User: The target is Minor tail protein: MTEYAGLYTPVNFVDPPTPSGLPEDLTPVGYITHDERGFITGSMFCQPRCVESNAMGRLYLRHDNYSASKALWYVQGGALVARPMLPYTLRENVLVGVPQGATLRIEGVEYTADGTDIELSFSHSGTFIVEVDPFPYQAFEVEVEYEAPTQS

The starting binder is: GNLFFNIPEDGDDFEGSPIEDVVSEVDESEIEFESEDDKKLFKAFKRAIKNINSPKARKALGKILRKMKDKGLLKKVMKKIIEKELELNR

The two are predicted to dock like this:
Amino acid sequence: MTEYAGLYTPVNFVDPPTPSGLPEDLTPVGYITHDERGFITGSMFCQPRCVESNAMGRLYLRHDNYSASKALWYVQGGALVARPMLPYTLRENVLVGVPQGATLRIEGVEYTADGTDIELSFSHSGTFIVEVDPFPYQAFEVEVEYEAPTQS
Amino acid sequence: GNLFFNIPEDGDDFEGSPIEDVVSEVDESEIEFESEDDKKLFKAFKRAIKNINSPKARKALGKILRKMKDKGLLKKVMKKIIEKELELNR
Repeated sequence: MTEYAGLYTPVNFVDPPTPSGLPEDLTPVGYITHDERGFITGSMFCQPRCVESNAMGRLYLRHDNYSASKALWYVQGGALVARPMLPYTLRENVLVGVPQGATLRIEGVEYTADGTDIELSFSHSGTFIVEVDPFPYQAFEVEVEYEAPTQS
Repeated sequence: GNLFFNIPEDGDDFEGSPIEDVVSEVDESEIEFESEDDKKLFKAFKRAIKNINSPKARKALGKILRKMKDKGLLKKVMKKIIEKELELNR
């Protein structure tokens, strides 16, 4: 028979007072995960003691505005910074002011801007949506109406 | 536990602990809501979590979580969920 009764003699002493912060330790906090450019990759919410482990090696910023949209915000210098609007111009089928490295997506195909004016030409007439992501500027879409030069 | 979740945007997947069972054990009466709208928002949150495998529910969940955060409800709700999880693991 194995009975573990009374063999443990508890020391009749009072442990240090329970910290008054127990309810606060359960109050969750928010944080932003981001990449090395500062692009926001996630918005997370958990107990304070779990932030580091839940970040799983990602860069992160603990912030009250942790639900900040990755469309409108990015991380720079340990702070949330608004993504500025790109001062672009669309002249018929020429997109002007797109910086080098910006991504464009047209009909599911991705292109990379080289910093020069972008002349948009298509195989047929129609209305085309050009999606542009010029991080850290805000992403935008333009509608381009294109009439192909010759039609049999 | 380690209860966590993201607040997804359009096109993002929900990432988080499987909290559906714990959430189902939280009754609306256990939370002091400041308005009937907040209570309705919590009910919508419960429905979205219950149906988390649905792409439609996951999209709705992101909007619901953002609204709960903006109204100051999210911390209160999540604290209650954490407390419930601890009770259920005892």

Expert: Every structure and binding effect here is a model's presumably reasonable estimate, not a measurement.

User: What does F4I do to the binder in the first round?

Expert: It is predicted to diminish binding sharply, so the starting design remains the current lead. The loop residue F4 rests against the target's M44 and N54, whereas with isoleucine the binder cannot be placed reliably. A smaller, branched side chain probably covers this patch less well than a flat ring.

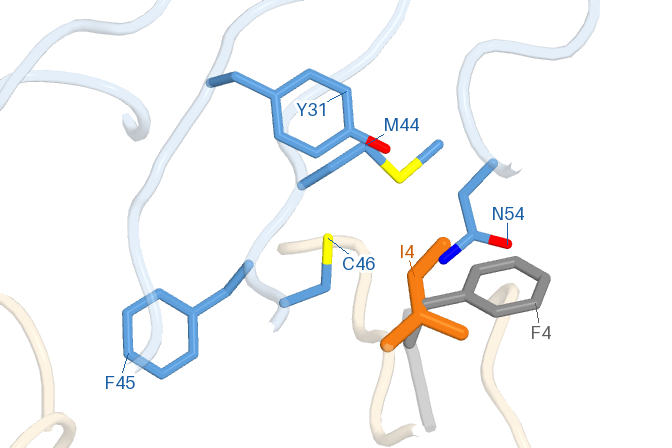
F4I beside target M44, C46 and N54, with the old side chain gray, the new one orange and target residues blue. Only one of the repeated predictions is pictured each time, with dashes for its possible hydrogen bonds; the discussion ignores those that don't recur across predictions.

User: What about K79S, in helix 4?

Expert: This replacement is predicted to boost binding and gives a new current lead. Lysine only grazes target L26, T27 and P28; serine grazes T18, S20, L22, T27 and P28. Binder F4 gains contact with target C46, I82 with target L22, and E83 hydrogen-bonds to the target's G21 backbone, while binder L86 leaves target L26. The shorter side chain may let the helix settle differently.

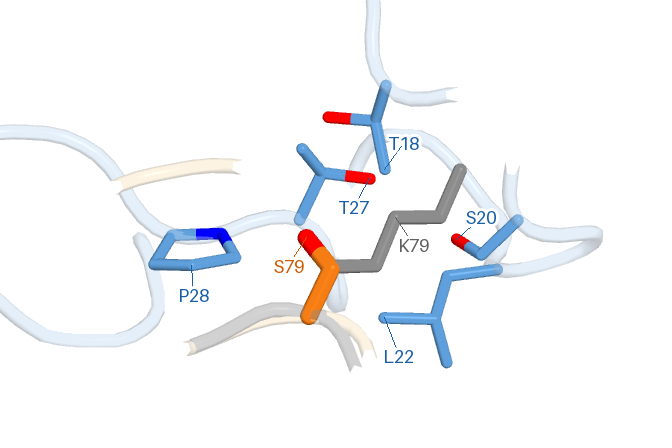
K79S with target T18, S20, L22, T27 and P28.

User: And K71P, in helix 3?

Expert: The complex is predicted to be destabilized, so K71 stays. Neither residue makes lasting contact with the target, but binder E83 loses its hydrogen bond to target G21. Proline lacks a backbone NH and may distort the helix, an indirect effect at most.

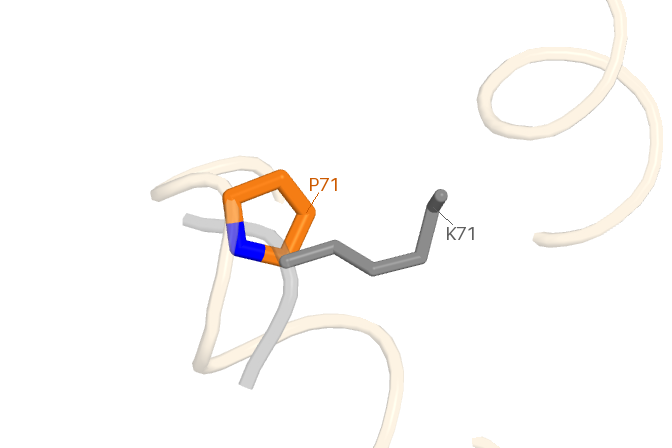
K71P, with no target residue near enough to show.

User: How does D70E fare?

Expert: It is predicted to stabilize the complex and is carried forward. Aspartate in helix 3 only brushes target S67, while glutamate lies against target F13, as binder K69 now does too. The extra methylene plausibly supplies the reach. The gain comes although binder F5 and L74 lose their packing with target F45.

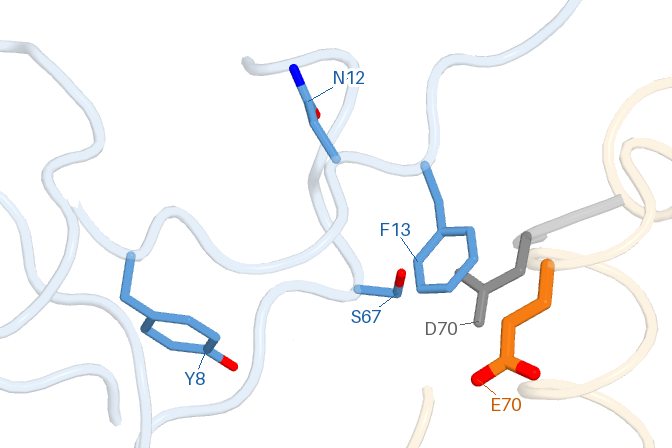
D70E near target F13 and S67.

User: What happens with M78G?

Expert: Binding is predicted to be boosted, and this becomes the current lead. Methionine in helix 4 leans on target F45, whereas glycine hardly reaches F45 or P28. Binder F5 and L74 regain F45, though K75 leaves it and binder N2 loses a hydrogen bond to target N54. Removing bulk perhaps lets other side chains fit around the target's ring.

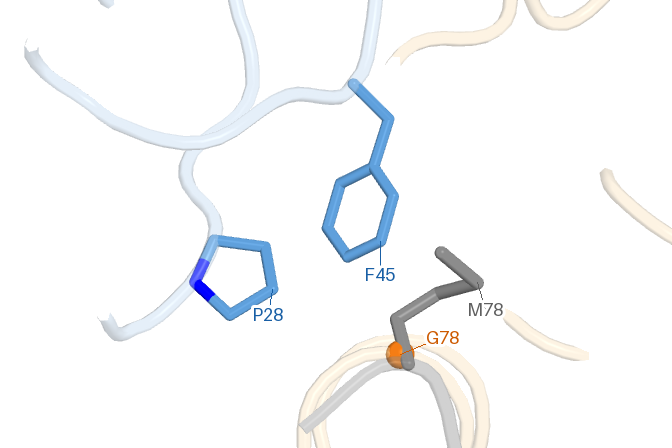
M78G opposite target P28 and F45.

User: Next is R66Y.

Expert: It is predicted to destabilize the complex severely and is dropped. The helix 3 arginine hydrogen-bonds to the backbone of target S67, and the tyrosine variant has no dependable binding position. A rigid ring probably cannot reproduce that long, flexible donor's reach.

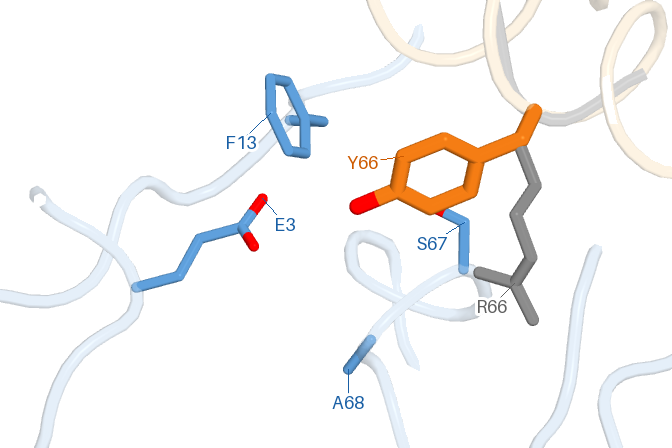
R66Y near target F13, S67 and A68.

User: What does L74E do?

Expert: It is predicted to diminish binding greatly, so L74 is retained. This helix 4 leucine nestles against target F45 and Y66; with glutamate, no convincing arrangement emerges. Burying a negative charge between those aromatic rings is likely costly.

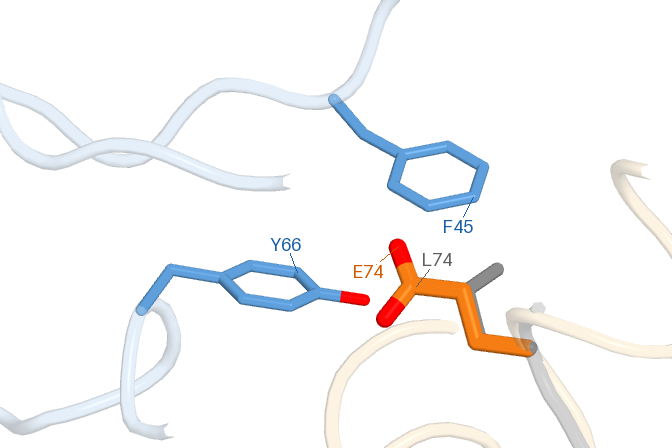
L74E with target F45 and Y66.

User: How about F4W?

Expert: Predicted binding is essentially unchanged, and the current lead keeps F4. Phenylalanine touches target M44, C46 and N54, while tryptophan holds only the last two. Set beside F4I, this suggests that the site wants an aromatic ring but gains nothing from a larger one.

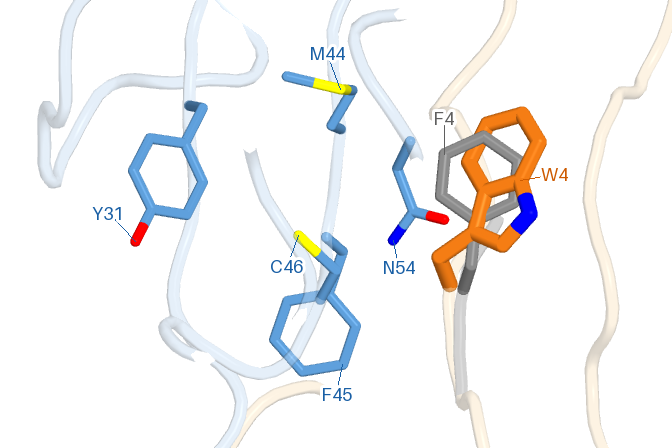
F4W beside target M44, C46 and N54.

User: And G72R, in the loop between helices 3 and 4?

Expert: The prediction is a strongly destabilized complex, so G72 stays. Glycine just skims target P16; arginine meets target F13, V14 and D15, forming a salt bridge with D15. Binder N2, N6 and K69 gain hydrogen bonds, but I7 loses target Y66 and E9 loses target S69. Arginine may shift the binder at those contacts' expense, or the turn may need glycine's flexibility.

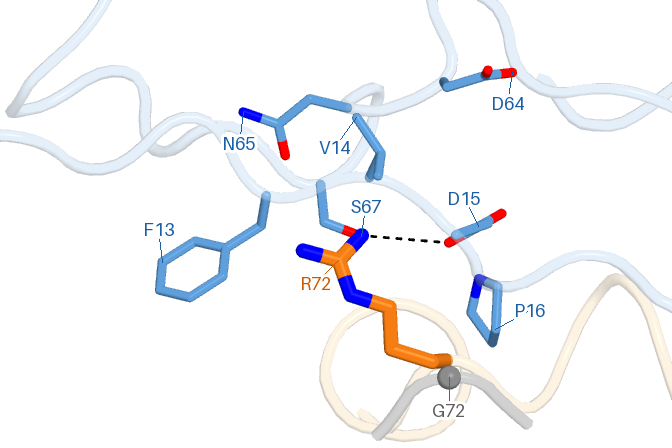
G72R near target F13, V14, D15 and P16.

User: What comes of L3F?

Expert: It is predicted to leave binding about the same and is not adopted. L3 hydrogen-bonds to target Q47 through its backbone, while phenylalanine has only glancing contact with target F45, C46 and Q47. The contacts do not explain why losing those bonds costs so little.

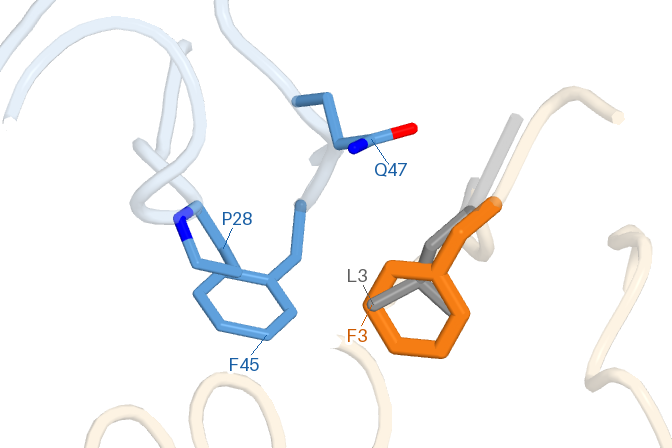
L3F with target P28, F45 and Q47.

User: This round combines F4Y/K75P/I82V. What is the outcome?

Expert: Together they are predicted to boost binding, and all three enter the current lead. Y4 keeps phenylalanine's contacts with target M44, C46 and N54. P75, near the start of helix 4 where proline is often tolerated, retains lysine's contact with target D15 and adds T18. V82 matches isoleucine against target L22, P28 and Q47.

Binder L3 also gains target P28. Binder I7 gains target S67, and its backbone still bonds to target S43, though no longer to that residue's backbone. No single replacement can be credited.

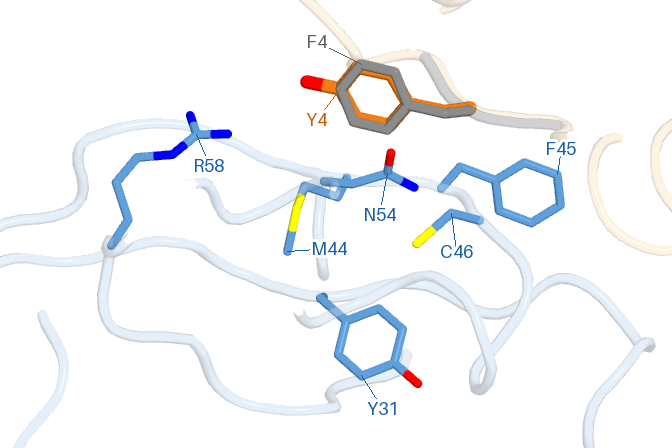
F4Y, one of this round's replacements, beside target M44, C46 and N54.

User: What about F5V?

Expert: Binding is predicted to be much diminished, so F5 remains. It pairs with target F45 through a backbone hydrogen bond and also presses against it, whereas the valine variant finds no reliable placement. Valine could offer the same backbone bond, so the missing ring is the likelier cause.

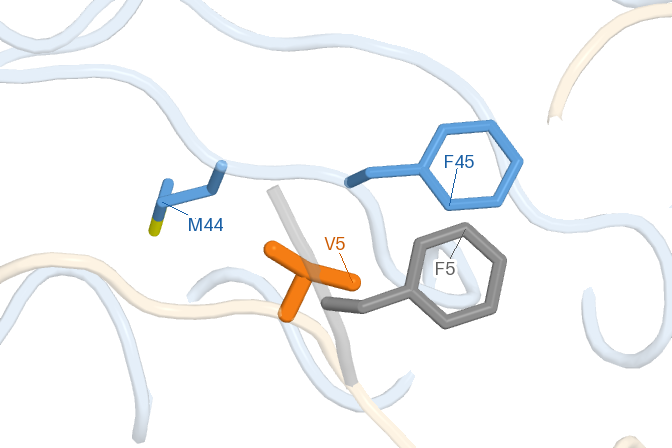
F5V next to target M44 and F45.

User: Does N2Q change anything?

Expert: The complex is predicted to be about as stable as before, and N2 is kept. Both amide side chains sit against target C50, so the extra length seems to add nothing.

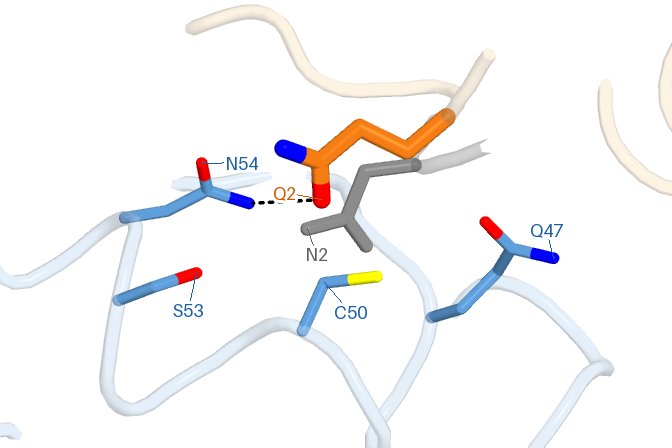
N2Q near target Q47, C50 and N54.

User: And Y4M/N6L/K69M together?

Expert: The set is predicted to destabilize the complex heavily and is discarded. Beforehand, Y4 covers target M44, C46 and N54, and N6 scarcely meets target S43. K69 forms a salt bridge with target D15, hydrogen-bonds to the target's F13 and D64 backbones, and lies along its Y66 and S67. The variant cannot be positioned with confidence. Losing the ring or the lysine's charge could each matter, but the three effects cannot be separated.

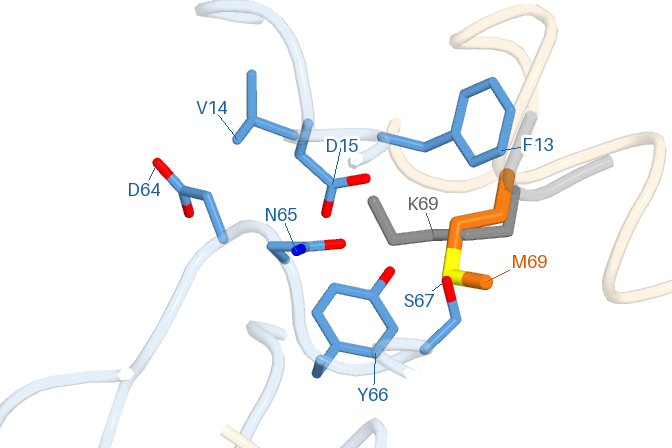
K69M, one of this round's replacements, among target F13, D15, D64, Y66 and S67.

User: How does V82Q fare?

Expert: A large drop in binding is predicted, so V82 stays. Valine fits against target L22, P28 and Q47, as isoleucine does, while glutamine yields no trustworthy model of the complex. A polar amide probably suits this largely nonpolar patch poorly.

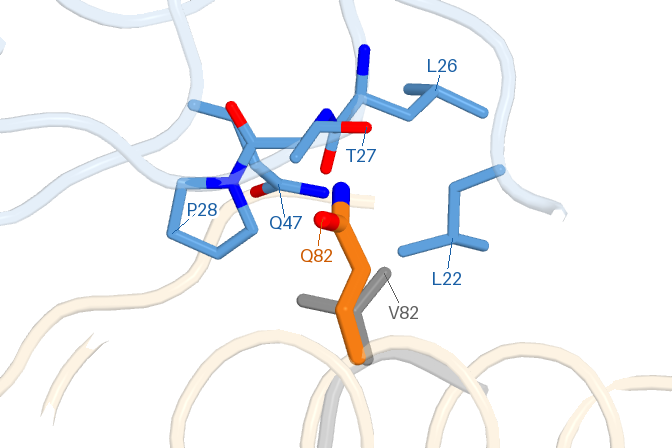
V82Q with target L22, P28 and Q47.

User: Which design is best overall?

Expert: The one carrying F4Y/D70E/K75P/M78G/K79S/I82V, which is predicted to bind far better than the start, with a confidently modelled interface.

Its sequence is: GNLYFNIPEDGDDFEGSPIEDVVSEVDESEIEFESEDDKKLFKAFKRAIKNINSPKARKALGKILRKMKEKGLLPKVGSKIVEKELELNR

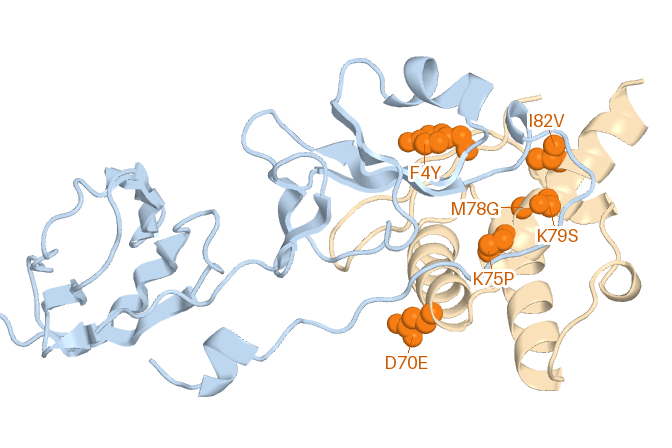
The whole final complex, with the target pale blue, the binder pale orange and side chains that differ from the start as orange spheres.

User: What does this target want from a binder?

Expert: The predictions favor a loop running along the target's S43–Q47 stretch, with an aromatic ring at binder position 4 over target M44, C46 and N54, and phenylalanine at 5 against target F45. Helix 4 does well with leucine at 74 against target F45 and Y66, valine or isoleucine at 82 against target L22 and P28, and small residues at 78 and 79.

In helix 3, they favor arginine at 66 and glutamate at 70, which reaches target F13. Binder K69 pairs with target D15, and binder E9 and D12 engage target S69 and K70, though none of these three is tested alone.

They disfavor small branched side chains at binder positions 4 and 5, glutamate at 74, glutamine at 82, tyrosine at 66, proline at 71, and arginine in place of G72, even though it adds a salt bridge.